# Fitting a minibinder to a DUF5675 domain

An alanine-rich helix poses a chemical problem: its small side chains offer a binder little to grip, and here charged residues border them. The target is a DUF5675 domain-containing protein, and the binder is a helical miniprotein of 80 residues. All structures and changes in binding described here are predicted, not measured.

Target sequence: MVLEIVRFKEIDDMTLGRFVLRDGEREVLKGYTCEPAGPDTTQSGMDRRIPQGQYQIAWHESSKFRARLPLLYNEQVPKSRCILIHAGNTGSNTEGCVLLGSSLGTHGVKDSRAALSALLATVKGQEFIVKIKNEIER

Starting binder: DEEEEFLEELFGKYFEEAEDEEDLNDLLNVLAMHDSKLARRIDKKLKRAWKRGGGRLSRKEKKKFARVFVDFFKNLLKNQ

The binder's first two helices lie against the target helix carrying R113, A114, A118, L120 and A121, while its fourth reaches target K124 just beyond. Each variant is made from, and compared with, the best design so far, called the template. Changes are always to the binder.

## 1. L10F and L77V

With L10F and L77V, the binder is predicted to bind much less readily. In the template, L10 in helix 1 rests against target L120 and A121, and loop residue L77 against target M1 and V28. The variant has no reliable bound structure, and neither change can be blamed alone.

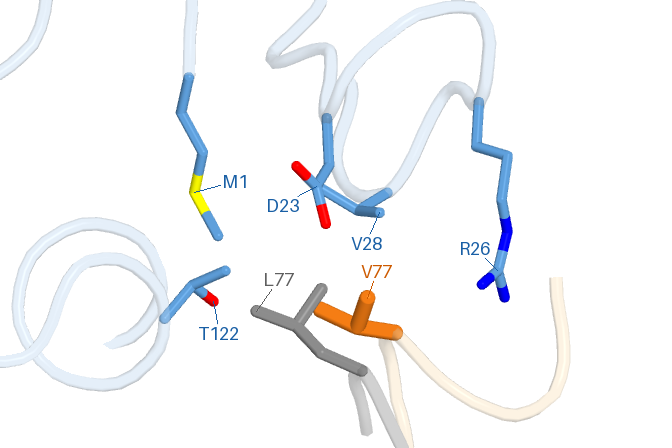
L77V near target M1, V28 and T122, with the old side chain gray, the new one orange and target residues blue. Throughout, dashed lines are the polar contacts of just the one model drawn; a bond that most other predictions lack is treated as absent in the text.

## 2. N29T

Here N29T is examined, and predicted binding is enhanced. The asparagine in helix 2 only grazes target S102 and D111, whereas threonine meets target A114, which binder Y14 and L27 now leave. Threonine's methyl group probably suits this small nonpolar surface. The variant becomes the template.

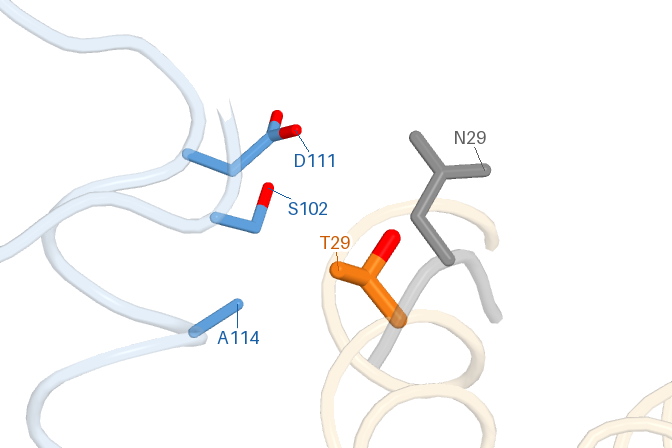
N29T beside target S102, D111 and A114.

## 3. F6M and K74R

Introducing F6M and K74R sharply decreases predicted affinity. F6 in helix 1 covers target L120, K124 and G125, and K74 in helix 4 forms a backbone hydrogen bond with target K124. No dependable complex emerges. Arginine retains the backbone groups, so the lost ring is the likelier, though unproven, cause.

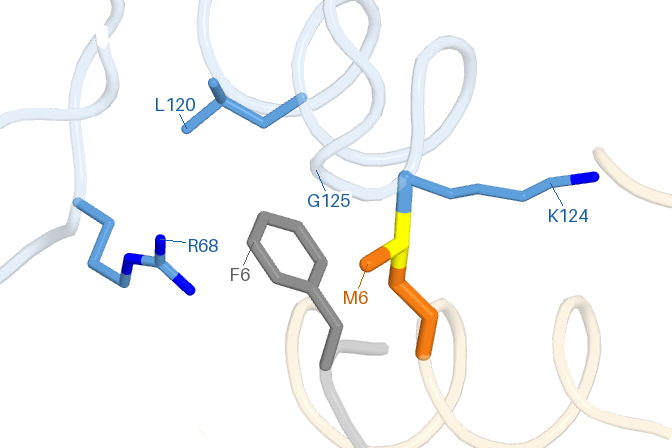
F6M among target R68, L120, K124 and G125.

## 4. E17S

Computed affinity following E17S turns out far lower. The glutamate in helix 1 forms a salt bridge with target R113; with serine, the binder finds no convincing placement. A negative charge here may help it settle against this arginine-bearing surface.

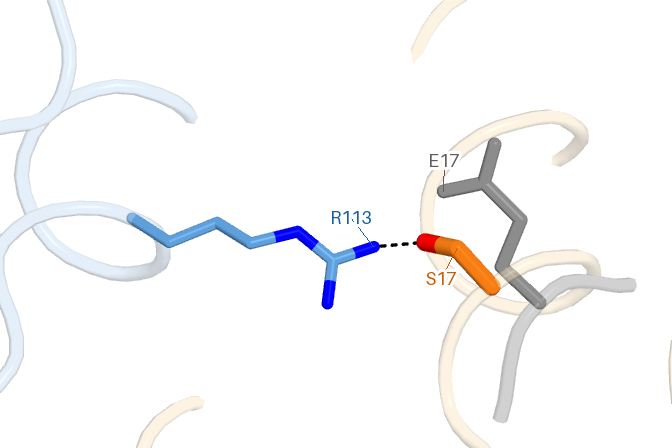
E17S beside target R113.

## 5. K13Y

With K13Y, the binder is expected to bind less readily. The lysine in helix 1 hydrogen-bonds to the backbone of target R66, while tyrosine simply leans on that residue. Binder K74 also loses its bond to target K124. In this template, the ring apparently does not repay those losses.

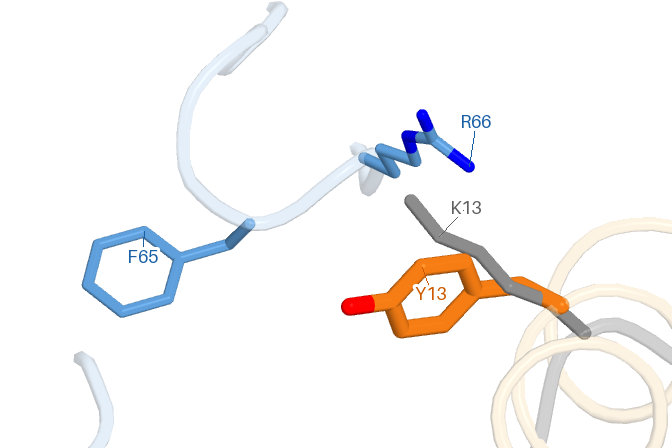
K13Y beside target F65 and R66.

## 6. M33F

Next comes M33F, which leaves modelled binding essentially unaffected. In helix 2, both side chains touch target L29, S102, A115 and A118, so the ring seems to add little. The template keeps methionine.

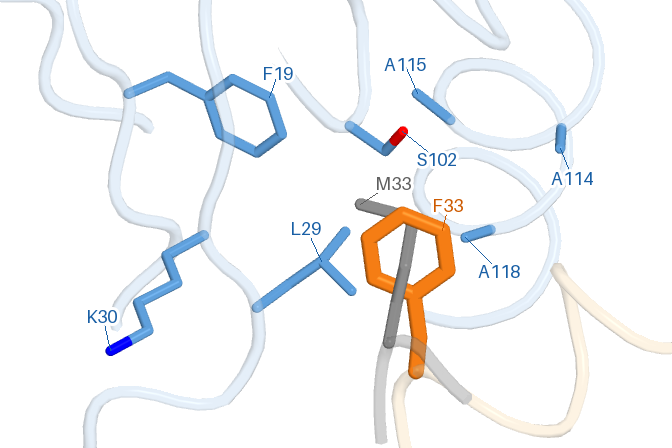
M33F near target L29, S102, A115 and A118.

## 7. F6Q

Introducing F6Q greatly decreases expected affinity. Glutamine replaces the ring lying over target L120, K124 and G125, and the binder can no longer be placed reliably. A flexible, polar amide is probably poor cover for this largely nonpolar patch.

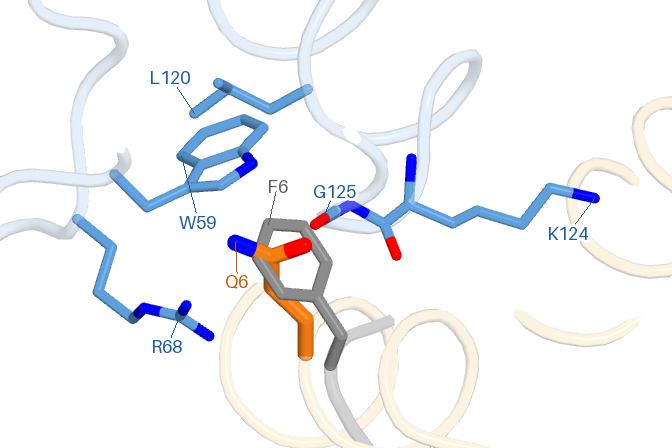
F6Q, laid onto the earlier design's pose, among target W59, R68, L120, K124 and G125.

## 8. N79S

Predicted affinity following N79S is about the same. This residue in the binder's tail only brushes target R26, and serine makes no lasting contact, so little seems to be at stake. The template keeps asparagine.

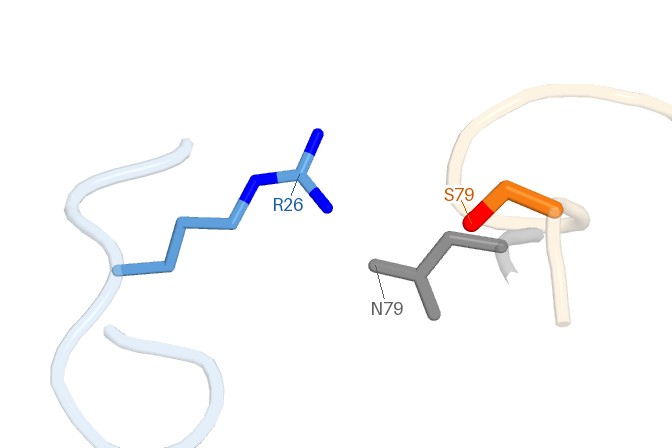
N79S near target R26.

## 9. Y14M and E17D

With Y14M and E17D, the binder is predicted to bind more readily. In helix 1, Y14 touches target R113 and S117; methionine keeps only S117. The shorter acid at 17 gives up R113 and just reaches target R66, while binder D23 and D26 form salt bridges with R113 instead. The original bridge thus appears replaceable. Both changes enter the template, their contributions unseparated.

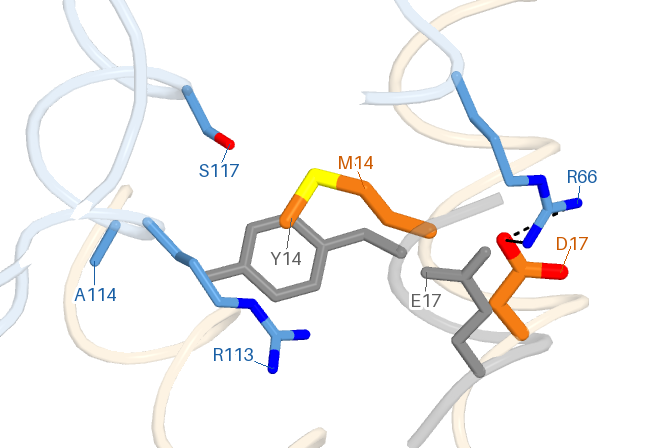
Y14M and E17D near target R66, R113, A114 and S117.

## 10. L10Y and H34N

Here L10Y and H34N are examined, and computed binding is greatly diminished. Y10 gains a hydrogen bond to target S117 but leaves A121, and binder F6 loses target R68 and L120. In helix 2, H34 hydrogen-bonds to target T122 and the V28 backbone, which asparagine scarcely reaches. Either crowding at 10 or lost contact at 34 could be responsible.

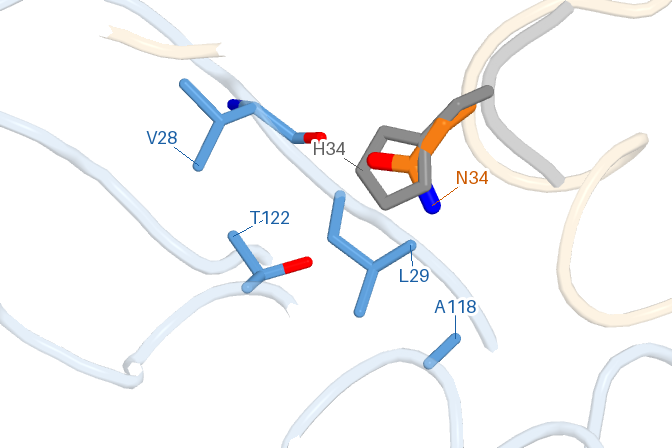
H34N near target V28, L29, A118 and T122.

## 11. L10V and F11V

Introducing L10V and F11V sharply decreases modelled affinity, leaving no trustworthy complex. Both original residues cover target A121, and L10 also meets target L120. Valine has less reach and favors helices less, so the pair may weaken both the interface and helix 1.

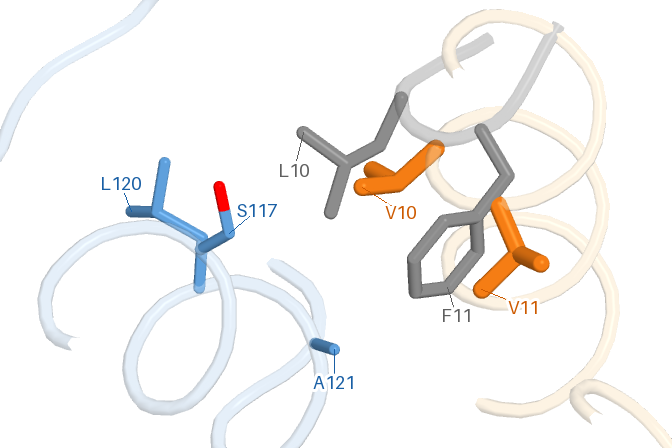
L10V and F11V beside target S117, L120 and A121.

## 12. D26V

Expected affinity following D26V turns out higher. The aspartate in helix 2 bridges to target R113 but also sits near the negative target D111. Valine nestles against R113 and A114. Relief of repulsion and added nonpolar contact plausibly outweigh the lost salt bridge. The variant becomes the template.

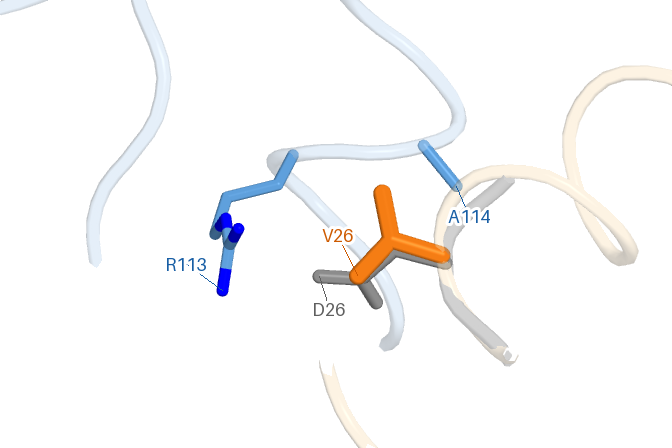
D26V beside target R113 and A114.

## 13. K13Y and H34F

With K13Y and H34F, the binder is predicted to bind more readily. K13 by now hardly touches target R66, whereas tyrosine rests against it. F34 trades histidine's hydrogen bonds for nonpolar contact with target A118, and binder M33 shifts onto target A114.

Since K13Y alone fared worse earlier, H34F may supply the gain, but the template has changed, and lysine has less to lose. Both changes are carried forward.

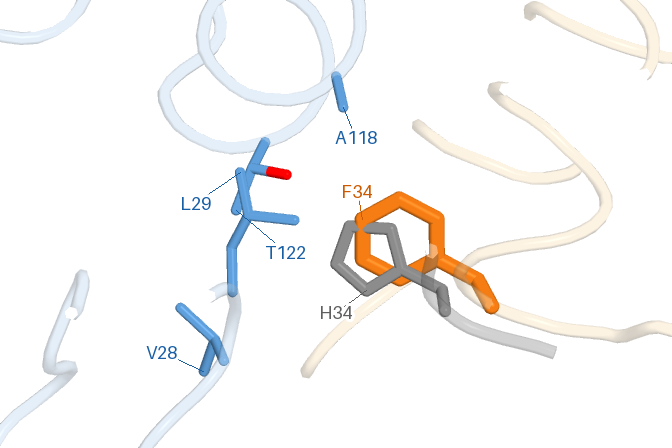
H34F near target V28, L29, A118 and T122.

## 14. E9M and F73Y

Here E9M and F73Y are examined, and predicted binding is greatly diminished. E9 in helix 1 forms a salt bridge with target R68, and F73 in helix 4 sits against target A121. No reliable placement remains. The lost charge or a hydroxyl on a nonpolar surface could each be costly.

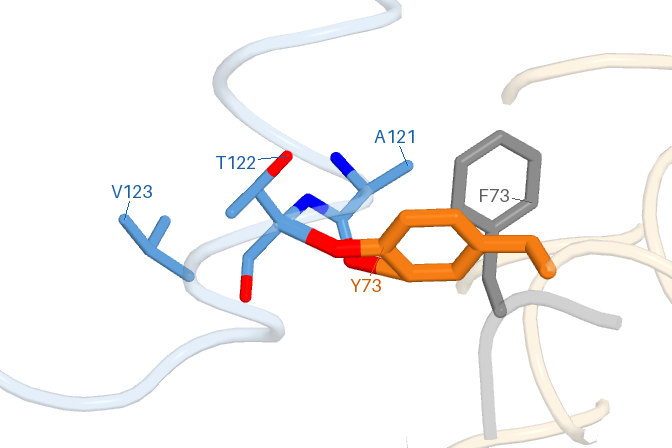
F73Y near target A121, T122 and V123.

## 15. V26D and F34Y

Introducing V26D and F34Y steeply decreases computed affinity. Aspartate returns beside target D111, giving up valine's contacts, and binder D23 loses its bridge to target R113. Y34 hydrogen-bonds to target T122 and the A118 backbone, yet this does not rescue the pair. The result agrees with variant 12, although tyrosine's own effect is unknown.

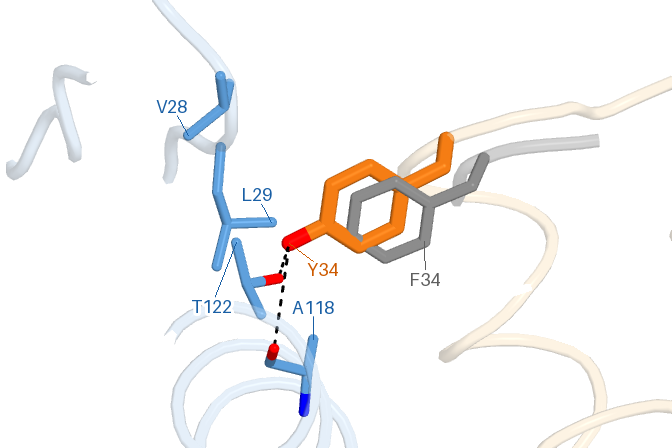
F34Y near target V28, L29, A118 and T122.

## 16. E9Q and L77A

Modelled affinity following E9Q and L77A is roughly unchanged. Glutamine loses the salt bridge but still touches target R68 and hydrogen-bonds to target E61. Alanine lets go of target V28. Unless the effects cancel, neither the charge at 9 nor the leucine at 77 seems essential. The template stands.

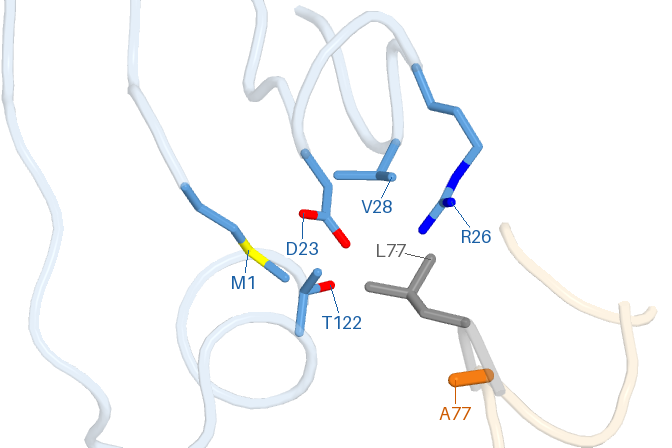
L77A near target M1, R26 and V28.

## 17. F6Y

With F6Y, the binder is expected to bind less readily. F6 now touches target W59, R68, L120, K124 and G125; tyrosine keeps only the last two, and binder E9 loses its bridge to R68. The added hydroxyl probably keeps the ring from seating fully.

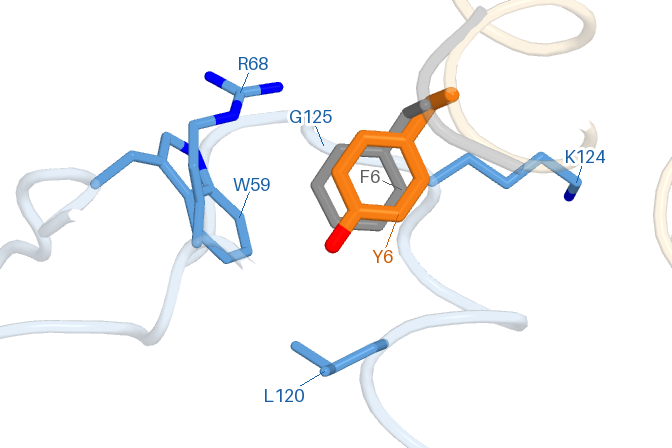
F6Y among target W59, R68, L120, K124 and G125.

## 18. F11T

Here F11T is examined, and predicted binding is greatly diminished. F11 covers target A121, and with threonine no credible complex forms. A small, polar side chain probably cannot reach the alanine, and may also support the binder's fold less well.

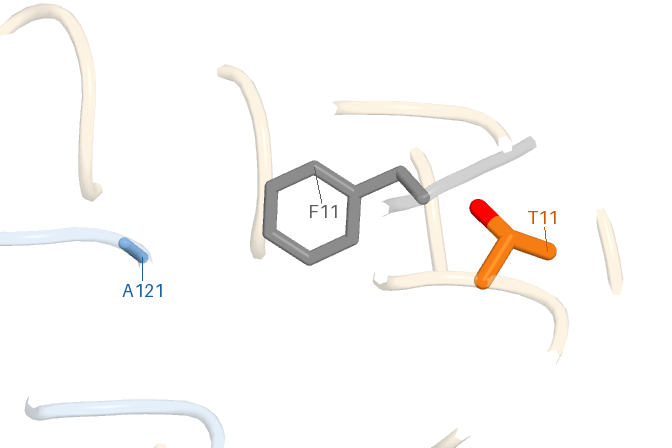
F11T beside target A121.

## What this target wants

The best design is variant 13, carrying K13Y, Y14M, E17D, D26V, N29T and H34F. It is predicted to bind far better than the start, with a confidently modelled interface.

Final binder: DEEEEFLEELFGYMFEDAEDEEDLNVLLTVLAMFDSKLARRIDKKLKRAWKRGGGRLSRKEKKKFARVFVDFFKNLLKNQ

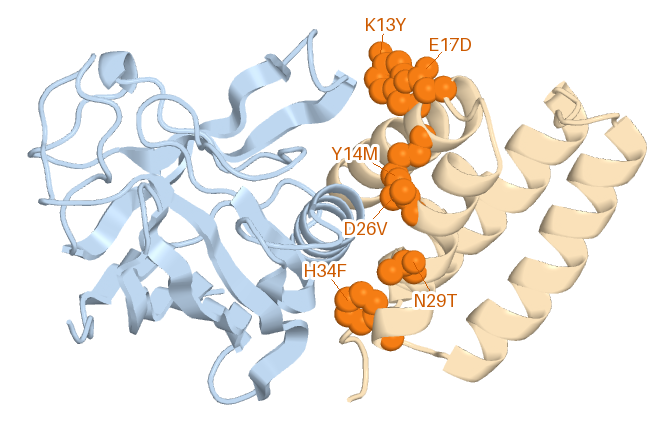
The final complex, with the target pale blue, the binder pale orange and side chains that differ from the start as orange spheres.

The predictions favor nonpolar cover along the target helix. Binder F6, L7, L10, F11 and F73 enclose the region around target L120 and A121. Phenylalanine at 6 and 11 has the most direct support; L10 and F73 were changed only in pairs, all of which fared badly. On helix 2, V26, T29, V30, M33 and F34 supply mostly nonpolar surface for target A114 and A118.

At the rim, the predictions favor acids facing arginines: binder D17 pairs with target R66, D23 with R113, and E9 with R68, although glutamine appears tolerable at 9. Binder positions 33, 77 and 79 seem to allow some latitude.

They disfavor an acid at 26 near target D111, serine in place of the acid at 17, polar groups at 6, and a small polar residue at 11.